Sequence changes in a minibinder directed at an archaeal cofactor-biosynthesis domain

The target is a dinitrogenase iron-molybdenum cofactor biosynthesis domain-containing protein from Archaea, and the sequence shown may be one domain of it. Proteins of this family are associated with assembly of the metal cofactor of nitrogenase.

Target sequence: MAKLAIPSTSGDGLNGQVDFRFGRAMFFTFVTIDDGKVKDVTIASNTASDAMGGAGPQAVQFVLDHGADVIFVVQVGPNAVSALNASGAKVLTKPDTSNPPFTVKQIVDEYIAEKLVPVSDANVSSHAGMHHRNRFGQDG

The site considered here is built largely from loops. One stretch runs from Gln17 to Arg24, with Thr9 and Met26 close by; a second runs from Ser49 to Gly56, and a third from Gln75 to Ala80. It offers a mixed surface: Phe20, Phe22 and Met26 are greasy, Arg21 and Arg24 are positively charged, and several glycines leave the backbone exposed.

The binder is a minibinder of 75 residues, with three helices joined by loops.

Starting binder sequence: GLSVEELKDEVYRFLYRYAPADDDDEPLKEMPPAAEIRAFLSALRELAESGKADPAYLRNQGRAARRFARILRRQ

Predicted complex (target, then binder):
Amino acid sequence: MAKLAIPSTSGDGLNGQVDFRFGRAMFFTFVTIDDGKVKDVTIASNTASDAMGGAGPQAVQFVLDHGADVIFVVQVGPNAVSALNASGAKVLTKPDTSNPPFTVKQIVDEYIAEKLVPVSDANVSSHAGMHHRNRFGQDG
Amino acid sequence: GLSVEELKDEVYRFLYRYAPADDDDEPLKEMPPAAEIRAFLSALRELAESGKADPAYLRNQGRAARRFARILRRQ
Repeated sequence: MAKLAIPSTSGDGLNGQVDFRFGRAMFFTFVTIDDGKVKDVTIASNTASDAMGGAGPQAVQFVLDHGADVIFVVQVGPNAVSALNASGAKVLTKPDTSNPPFTVKQIVDEYIAEKLVPVSDANVSSHAGMHHRNRFGQDG
Repeated sequence: GLSVEELKDEVYRFLYRYAPADDDDEPLKEMPPAAEIRAFLSALRELAESGKADPAYLRNQGRAARRFARILRRQ
């Protein structure tokens, strides 16, 4: 059993659109999955979205306070990356985000199918694509 | 014209490609052509004028709109 936090632009649950932002996401949709099945869906307005600064770290704390075991992200800024790394939570992303937008349901289905990847793996650039690339000690 | 949903898709795709992920003062991912900035600002204006877009949505995207409007003025 796991509770996923998924950044979303609306309060439409599984039918909601995923927000590419994390700290400034309008909502987080929380999906509880047990034995490959959706057991619960709740939505919360992201209080960090209106922060004057530090929205990333505040959003990390927000989703943890709502009981998230797994945090899904599309894109994150450097301060959010630092907070996510410090949180100890499992952080997953979608390996190909070149064709937005997508729905919360799509992310949930991909989680169940084990197609989502850890952020640390997805942020390593060595491909022909336009990936941010650092040789040593860099934020993600 | 475009529907509210189609306009929101255009706004989302522009921001997804060019705008920073979290804070508006972070670097752009890529510098958009002026024509794409104009289209983005026009779509957001149409959404605002329609009266059908959530004010919180407009405020959220408006932070990025101000930045791109300044960039357009310099080009």

In the starting model, binder helix 1 places Tyr12, Leu15 and Tyr16 against target Phe20, and Tyr12 and Tyr16 also reach the neighbourhood of target Thr97 to Pro101. The loop after helix 1 carries Ala21, Asp22, Asp23 and Lys29 towards target Gly23, Arg24 and Gln75 to Gly77. Helix 3 brings Asn60, Gln61 and Arg63 to target Arg21, Arg24 and Met26. All structures and all effects on binding described below are the output of a structure prediction model; none has been measured in a laboratory. The starting design is the first incumbent.

1. The first variant carries p.Tyr12Phe, p.Arg13Lys and p.Tyr16Lys on helix 1 and p.Ala21Ser in the following loop. In the incumbent, Tyr12 lies against target Thr9, Phe20 and Pro101 and hydrogen-bonds to the backbone of Val18 and Phe20. Arg13 hydrogen-bonds to the backbone of Pro100, Tyr16 covers Phe20 and Pro100 and hydrogen-bonds to Thr97, and Ala21 sits on Gln75 and Val76. Think of this set as a downgrade to predicted binding; the incumbent stays. The model does not place the variant reliably, so no new contacts can be described. A likely contribution is the loss of aromatic surface at position 16, where lysine brings a charge to the greasy Phe20, but the four mutations are not separated.

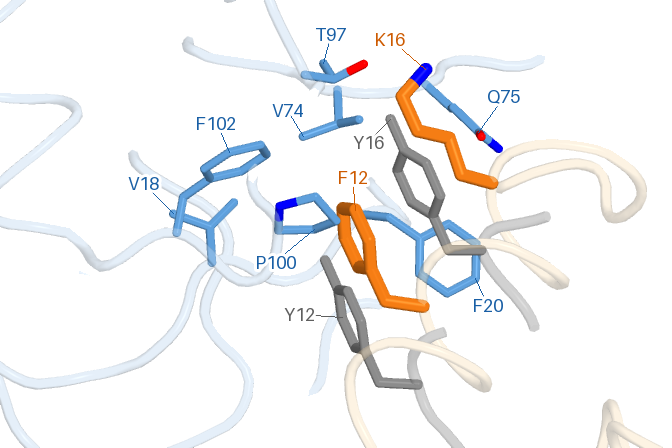
Close-up of p.Tyr12Phe and p.Tyr16Lys, with the old side chains in gray, the new ones in orange and target residues, including Phe20, Thr97 and Pro100, in blue. Dashes in these pictures mark polar contacts in a single prediction; the text follows the consensus of the predictions, so the two can differ.

2. The next variant combines three loop mutations, p.Ala21Gln, p.Asp23Tyr and p.Glu26Leu. Ala21 rests on target Gln75 and Val76, Asp23 forms a salt bridge with Arg24, and Glu26 only grazes Pro78. Next to the incumbent, this variant is predicted to bind the target worse, and it is not adopted. Its binding pose is too uncertain to yield contacts. Tyrosine has no negative charge with which to answer Arg24, which is one possible reason among three simultaneous changes.

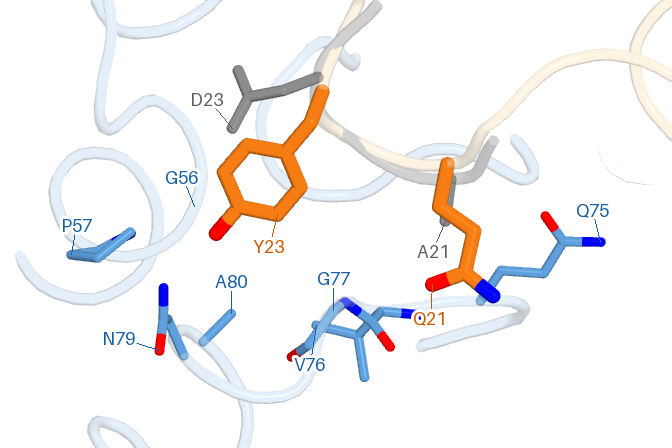
Close-up of p.Ala21Gln and p.Asp23Tyr, with target residues including Gln75, Val76 and Gly77.

3. On helix 1, p.Leu15Ile and p.Tyr16Lys are made together. Leu15 lies against target Phe20; Tyr16 shares that residue, also touches Pro100, and hydrogen-bonds to both the side chain and the backbone of Thr97. Where these mutations are made, this binder's predicted affinity slips, and the incumbent is retained. No dependable arrangement emerges for the new side chains. Isoleucine is as greasy as leucine and similar in size, so the exchange of an aromatic ring for a charged chain at position 16 is the more drastic change, though the pair does not prove it responsible.

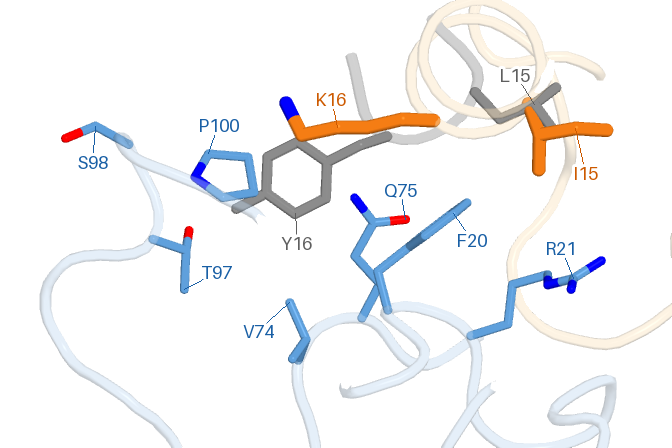
Close-up of p.Leu15Ile and p.Tyr16Lys, with target residues including Phe20, Thr97 and Pro100.

4. This variant joins p.Leu15Phe on helix 1, p.Glu26Ser in the loop and p.Arg63Leu on helix 3. Leu15 covers target Phe20, Glu26 makes slight contact with Pro78, and Arg63 lies close to Arg24, a residue of like charge. Checked in silico, the combination looks like a binder downgrade, and the incumbent is unchanged. The variant's placement remains unresolved. Removing a positive charge near Arg24 might be expected to help, so the contacts do not explain the result.

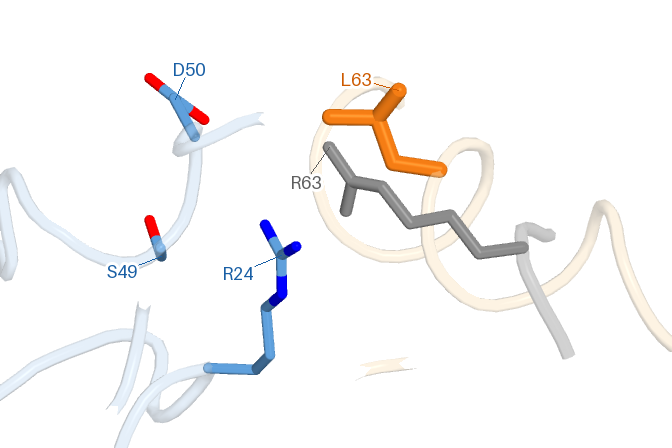
Close-up of p.Arg63Leu, with target residues Arg24, Ser49 and Asp50.

5. Here p.Leu15Phe recurs, now with p.Ala19Val at the start of the loop and p.Tyr57Phe on helix 3. Leu15 rests on target Phe20, Ala19 brushes Phe20 and Gln75, and Tyr57 brushes Met26. For this binder, the three mutations are predicted to hinder binding, and the incumbent holds. The interface cannot be read with confidence. Both phenylalanine and valine are bulkier than the residues they replace near Phe20, so crowding is a plausible but untested reason.

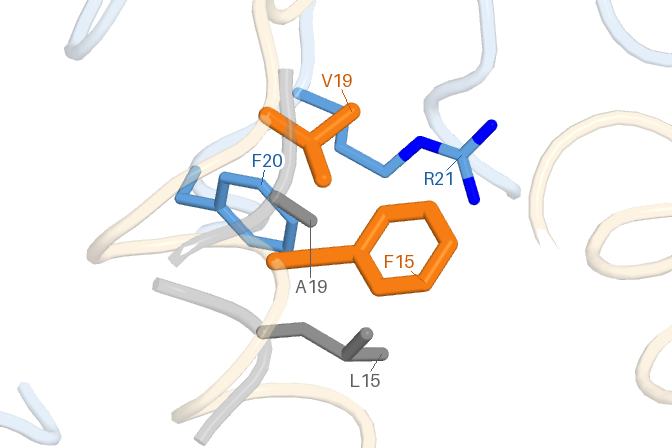
Close-up of p.Leu15Phe and p.Ala19Val, with target residues Phe20 and Arg21.

6. Four positions change in this variant: p.Arg13Phe on helix 1, p.Pro20His and p.Glu26Lys in the loop, and p.Asn60Arg on helix 3. Arg13 hydrogen-bonds to the backbone of target Pro100, while Pro20 and Glu26 have only marginal contact with Phe20 and Pro78. Asn60 is more deeply involved: it hydrogen-bonds to Arg21 and to the backbone of Arg24, and lies against Met26. Against the target, the variant is modelled as performing worse than the incumbent, which is kept. The model commits to no definite pose. Arginine at position 60 would bring a positive charge towards Arg21 and Arg24, so repulsion probably contributes, although three other mutations accompany it.

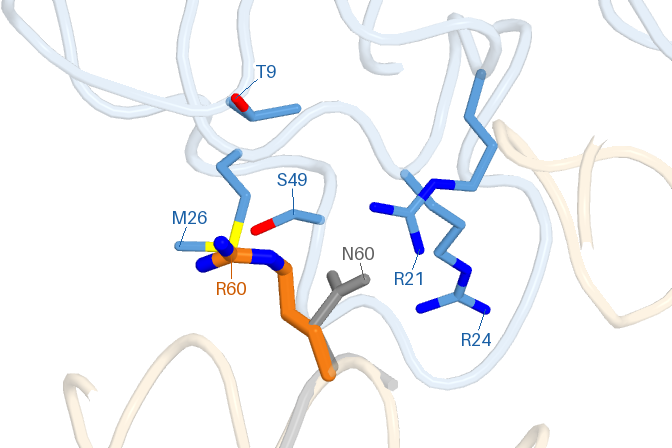
Close-up of p.Asn60Arg, laid onto the earlier design's pose, with target residues including Arg21, Arg24 and Met26.

7. The mutations p.Asp9Ala and p.Tyr12Val on helix 1 are combined with p.Ala19Asp in the loop and p.Ala56Thr on helix 3. Tyr12 is the main contact residue, lying against target Thr9, Phe20 and Pro101 and hydrogen-bonding to the backbone of Val18 and Phe20. Asp9 grazes Gln17 and Pro101, Ala19 grazes Phe20 and Gln75, and Ala56 grazes Met26. Think of the combination as a predicted downgrade to binding; the incumbent remains. The variant has no trustworthy pose. Valine is smaller than tyrosine and has no hydroxyl group, so it probably cannot replace what Tyr12 supplies, but the other changes may also matter.

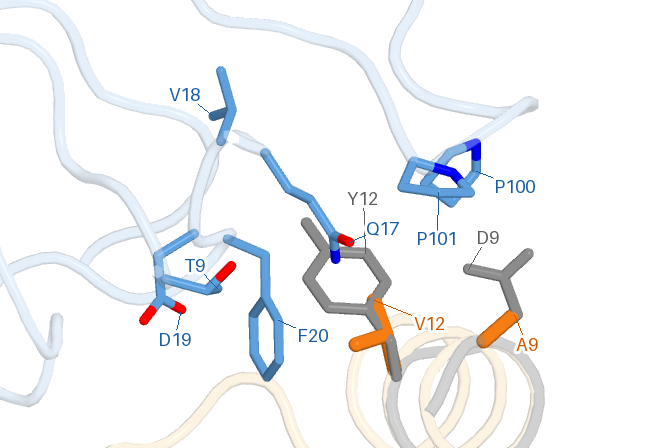
Close-up of p.Asp9Ala and p.Tyr12Val, laid onto the earlier design's pose, with target residues including Thr9, Val18, Phe20 and Pro101.

8. Both helix 1 tyrosines become isoleucine in this variant, p.Tyr12Ile and p.Tyr16Ile. Between them they cover target Thr9, Phe20, Pro100 and Pro101, and they hydrogen-bond to the backbone of Val18 and Phe20 and to Thr97. Next to the incumbent, the variant is expected to bind the target worse, and it is set aside. Its contacts cannot be assigned. Isoleucine keeps the greasy character but lacks both the ring and the hydroxyl group, which suggests that greasiness alone does not suffice here; the pair does not show which tyrosine matters more.

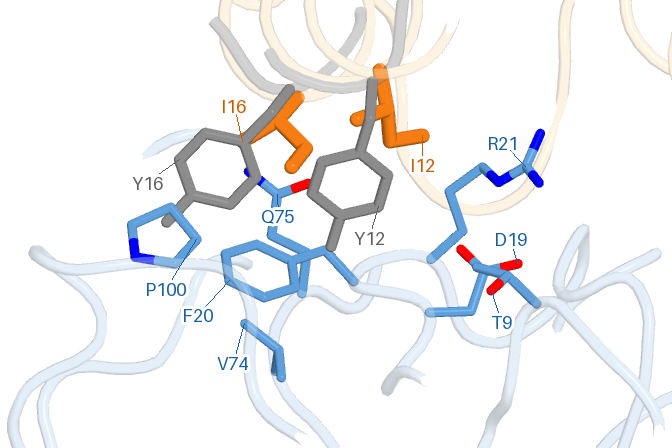
Close-up of p.Tyr12Ile and p.Tyr16Ile, with target residues including Thr9, Phe20 and Pro100.

9. Two phenylalanines enter helix 1 through p.Tyr12Phe and p.Leu15Phe. Tyr12 has the contacts already described, including the hydrogen bonds to the backbone of target Val18 and Phe20, and Leu15 lies against Phe20. Where both mutations are made, this binder's computed affinity slips, and the incumbent is not replaced. The new rings have no settled position in the model. The loss of the Tyr12 hydroxyl group and the greater bulk at position 15 are both reasonable explanations, and this pair cannot choose between them.

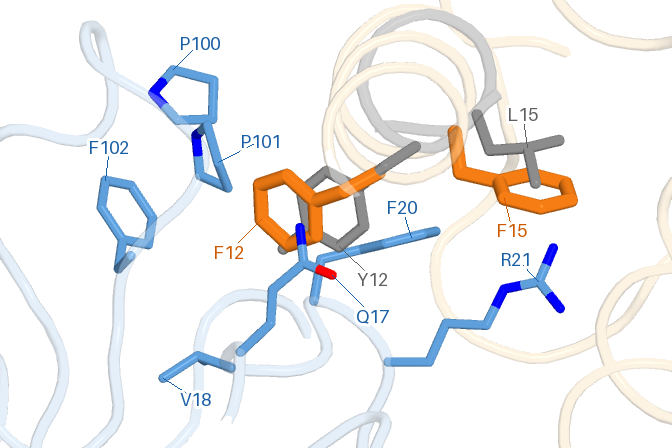
Close-up of p.Tyr12Phe and p.Leu15Phe, with target residues including Val18, Phe20 and Pro101.

10. This variant has p.Leu15Val on helix 1 and p.Asp22Gln and p.Lys29Phe in the loop. Leu15 touches target Phe20. The Asp22 side chain hydrogen-bonds to the backbone of Gly23 and Gly77, its own backbone hydrogen-bonds to Arg24, and it sits on Val76. Lys29 hydrogen-bonds to Gln75 and lies along it. Checked in silico, the set looks like a binder downgrade, and the incumbent carries on. The modelled interface is too uncertain to interpret. Phenylalanine cannot offer polar Gln75 a side-chain hydrogen bond, which may be part of the cost.

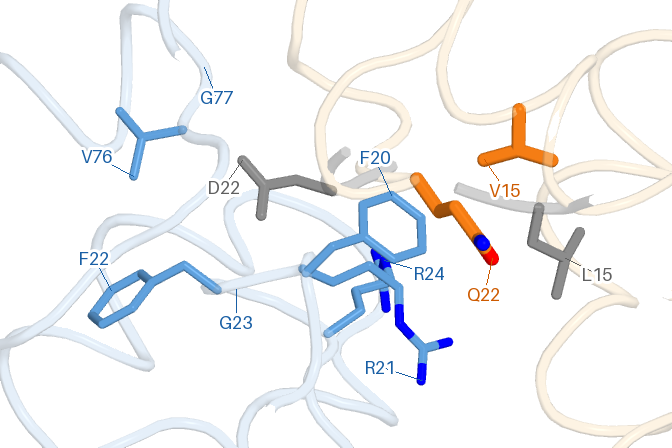
Close-up of p.Leu15Val and p.Asp22Gln, with target residues including Phe20, Gly23, Arg24 and Gly77.

11. Two loop mutations, p.Pro20Leu and p.Asp23Lys, are tried together. Pro20 has only light contact with target Phe20, whereas Asp23 forms the salt bridge with Arg24. For this binder, the pair is predicted to hinder binding, and the incumbent stands. No clear pose is obtained. Lysine reverses the charge at position 23 and would face Arg24 with a like charge, so repulsion is the likeliest reason, with the effect of Pro20 unresolved.

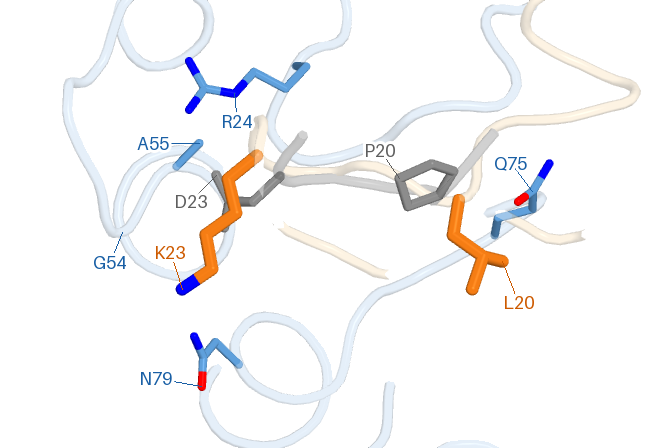
Close-up of p.Pro20Leu and p.Asp23Lys, with target residues including Arg24, Gly54 and Gln75.

12. The same loop now receives p.Ala21Gly and p.Asp23Val. Ala21 sits on target Gln75 and Val76, and Asp23 holds its salt bridge with Arg24. Against the target, the variant is predicted to perform on par with the incumbent, which therefore stays in place. Here the pose can be read, and it shifts. Gly21 skims Phe20, Arg21 and Gln75, while Val23 has no lasting contact. Tyr16 gains a hydrogen bond from its backbone to Gln75 and lies against that residue, and Asp22 meets Gly23; Tyr12 loses its hydrogen bonds to the backbone of Val18 and Phe20 and its contact with Pro101. The gains may offset the losses, and the salt bridge at position 23 appears useful rather than indispensable.

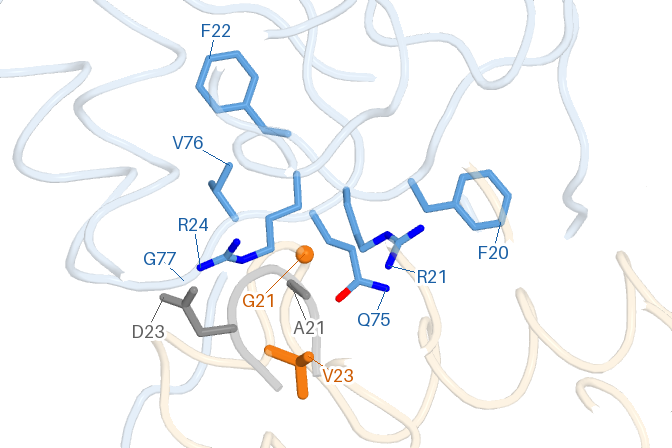
Close-up of p.Ala21Gly and p.Asp23Val, with target residues including Phe20, Arg24, Gln75 and Val76.

13. The mutations p.Tyr12Leu and p.Arg13Ala on helix 1 are joined by p.Glu26Asp in the loop and p.Tyr57Pro on helix 3. Tyr12 touches target Thr9, Phe20 and Pro101 and hydrogen-bonds to the backbone of Val18 and Phe20; Arg13 hydrogen-bonds to the backbone of Pro100. Glu26 and Tyr57 lie at the margin, near Pro78 and Met26. Think of this variant as a downgrade to modelled binding; the incumbent is retained. The complex is not predicted clearly enough to list contacts. Leucine and alanine cannot make the side-chain hydrogen bonds of the residues they replace, a probable but not isolated cause.

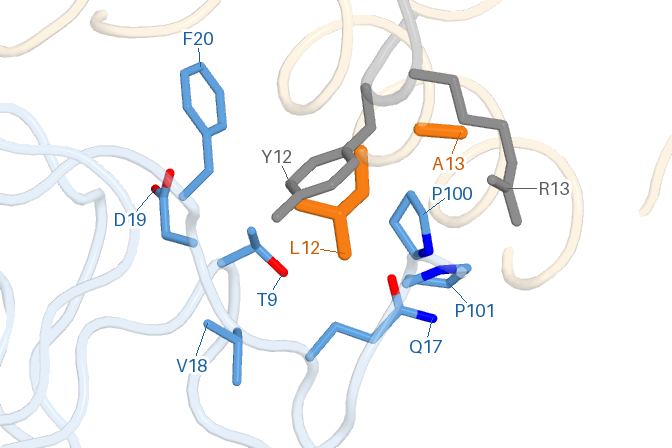
Close-up of p.Tyr12Leu and p.Arg13Ala, with target residues including Thr9, Val18, Phe20 and Pro100.

14. This variant carries p.Arg17Asp on helix 1, p.Ala21Tyr in the loop, p.Glu36Ser on helix 2 and p.Tyr57Glu on helix 3. Arg17 and Glu36 have no lasting target contact, Ala21 rests on target Gln75 and Val76, and Tyr57 brushes Met26. Next to the incumbent, the variant is predicted to bind the target better, and it becomes the new incumbent with all four mutations. Tyr21 now covers Gln75, Val76 and Gly77, and Glu57 lies against Met26. The pose shifts: Tyr16 gains a backbone hydrogen bond to Gln75 and contact with it, Asp22 reaches Gly56, and Tyr12 gives up its hydrogen bonds to the backbone of Val18 and Phe20 and its contact with Pro101. The larger aromatic side chain at position 21 plausibly helps by covering more of the target, but the credit belongs to the set.

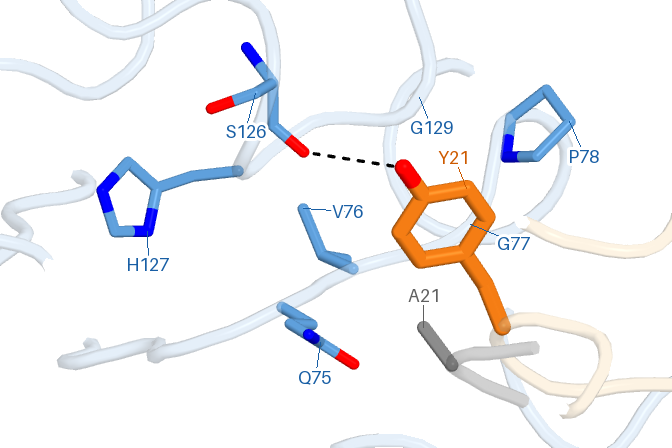
Close-up of p.Ala21Tyr, with target residues including Gln75, Val76 and Gly77.

15. Built on that design, the next variant has p.Asp17Arg, which restores the starting residue on helix 1, with p.Asp54Glu in the loop before helix 3 and p.Gln61Met on helix 3. Asp17 touches nothing on the target, Asp54 grazes target Met26, and Gln61 grazes Arg21. Where these mutations are made, this binder's predicted affinity climbs by a large margin, and the variant is the new incumbent. None of the three new residues keeps a lasting target contact. Instead the pose shifts: Tyr12 settles on Thr9 and leaves Phe20 and Pro100, while Tyr16 hydrogen-bonds to Asp19 and lies against it, giving up its contact with Gln75. The new polar contact with Asp19 may contribute, but the contacts do not account for so large an effect.

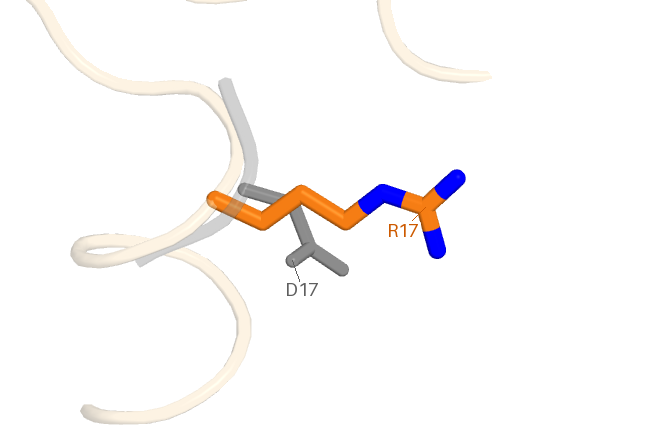
Close-up of p.Asp17Arg, with no target residue close enough to be drawn.

16. Two mutations away from the interface follow, p.Val11Ile on helix 1 and p.Arg74Gln near the end of helix 3. Neither Val11 nor Arg74 has a lasting contact with the target. Checked in silico, the pair looks like a binder upgrade, and both mutations pass into the new incumbent. Ile11 and Gln74 are equally remote from the target, and no change of contact is recorded elsewhere. The interface therefore offers no explanation, and an indirect effect through the binder itself is only a possibility.

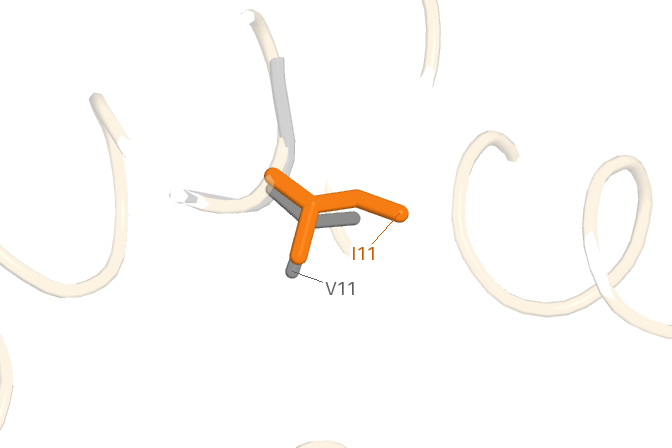
Close-up of p.Val11Ile, with no target residue close enough to be drawn.

17. The next variant trims the interface with p.Lys29Ala in the loop and p.Asn60Ser on helix 3, and adds p.Gly62Ala on the same helix. Lys29 hydrogen-bonds to target Gln75 and lies along it; Asn60 hydrogen-bonds to Arg21 and to the backbone of Arg24 and rests on Met26; Gly62 has no lasting contact. For this binder, the set is predicted to hinder binding severely, and the incumbent is kept. Ala29 merely skims His127, and Ser60 retains only the hydrogen bond to Arg21. Pro20, Asp22 and Glu26 gain contact with Gln75, Gly23 and Gly77 respectively, but Tyr21 leaves Gln75. The shorter side chains at positions 29 and 60 probably account for part of the loss, in shares that cannot be assigned.

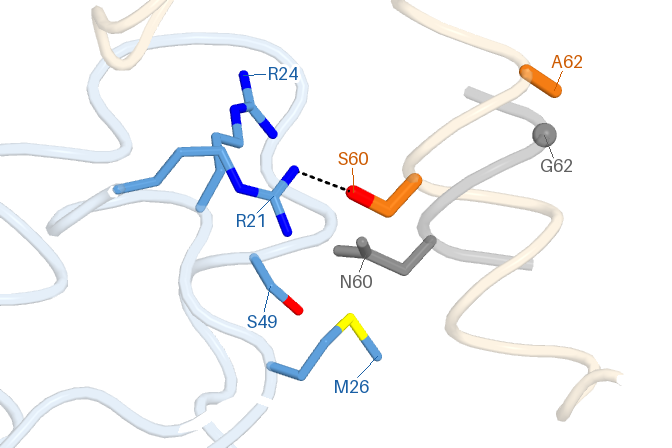
Close-up of p.Asn60Ser and p.Gly62Ala, with target residues Arg21, Arg24, Met26 and Ser49.

18. This variant has p.Tyr16Trp and p.Arg17Tyr on helix 1, p.Lys29Arg in the loop and p.Glu57Tyr on helix 3. Tyr16 hydrogen-bonds to target Asp19 and to the backbone of Phe20, lies against Asp19, Phe20 and Arg21, and hydrogen-bonds through its own backbone to Gln75. Arg17 is free of the target, Lys29 hydrogen-bonds to Gln75 and lies along it, and Glu57 brushes Thr9 and Met26. Against the target, the variant is modelled as performing far worse than the incumbent, which is retained. The pose shifts. Trp16 covers Phe20, Val74, Thr97 and Pro100 but no longer meets Asp19; Tyr17 remains without contact, Arg29 keeps only the hydrogen bond to Gln75, and Tyr57 brushes Met26. Tyr12 and Leu15 move onto Phe20 and Pro20 onto Gln75, while Tyr21 leaves Gln75. An aromatic ring at position 16 is thus apparently not enough without the polar contacts of tyrosine, although three other mutations share the result.

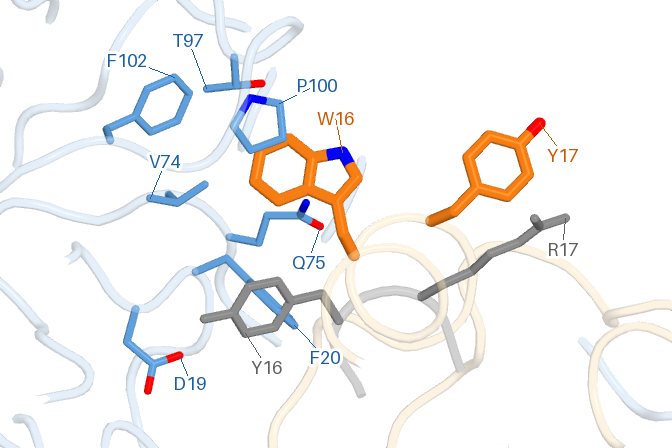
Close-up of p.Tyr16Trp and p.Arg17Tyr, with target residues including Asp19, Phe20, Thr97 and Pro100.

The overall best design is the incumbent established by p.Val11Ile and p.Arg74Gln. It is predicted to bind far better than the starting design, and its modelled interface is confident. Relative to the start it also carries p.Ala21Tyr, p.Glu36Ser, p.Asp54Glu, p.Tyr57Glu and p.Gln61Met.

Final binder sequence: GLSVEELKDEIYRFLYRYAPYDDDDEPLKEMPPAASIRAFLSALRELAESGKAEPAELRNMGRAARRFARILRQQ

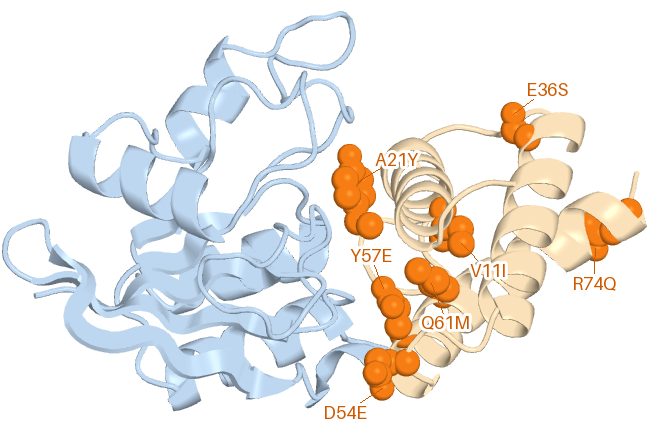
The whole final complex, with the target in pale blue, the binder in pale orange and the side chains that differ from the start as orange spheres.

Taken together, the predictions favor a binder that meets this target with aromatic residues that can also hydrogen-bond, supported by well-placed polar and charged side chains. Tyrosine is favored at binder position 16, where it answers target Asp19, Phe20 and Arg21; lysine, isoleucine and tryptophan all appear in weaker variants. Tyrosine is also the best-supported choice at position 12, although its contact narrows to Thr9 in the final model and its substitutes were never tested alone. At position 15, leucine outlasts isoleucine, valine and phenylalanine, again only in combinations.

In the loop, a large aromatic residue at position 21 suits the surface formed by Gln75, Val76 and Gly77. Asp22 hydrogen-bonds to exposed backbone at Gly23, and Asp23 pairs with Arg24; an acid fits there, but the valine variant shows that it is not strictly required. Lys29 serves Gln75 through both reach and polarity, and alanine, phenylalanine and arginine all occur in weaker variants. On helix 3, asparagine at position 60 suits Arg21, the backbone of Arg24 and Met26 together. Arg63 is best left in place: despite its like charge near Arg24, it hydrogen-bonds to the backbone of Ala51 in the final model.

What the predictions advise against is added positive charge facing Arg21 and Arg24, purely greasy replacements for the helix 1 tyrosines, and shortened side chains at positions 29 and 60. Some of the gain also comes with mutations that do not touch the target, so residues outside the interface deserve testing, preferably one at a time.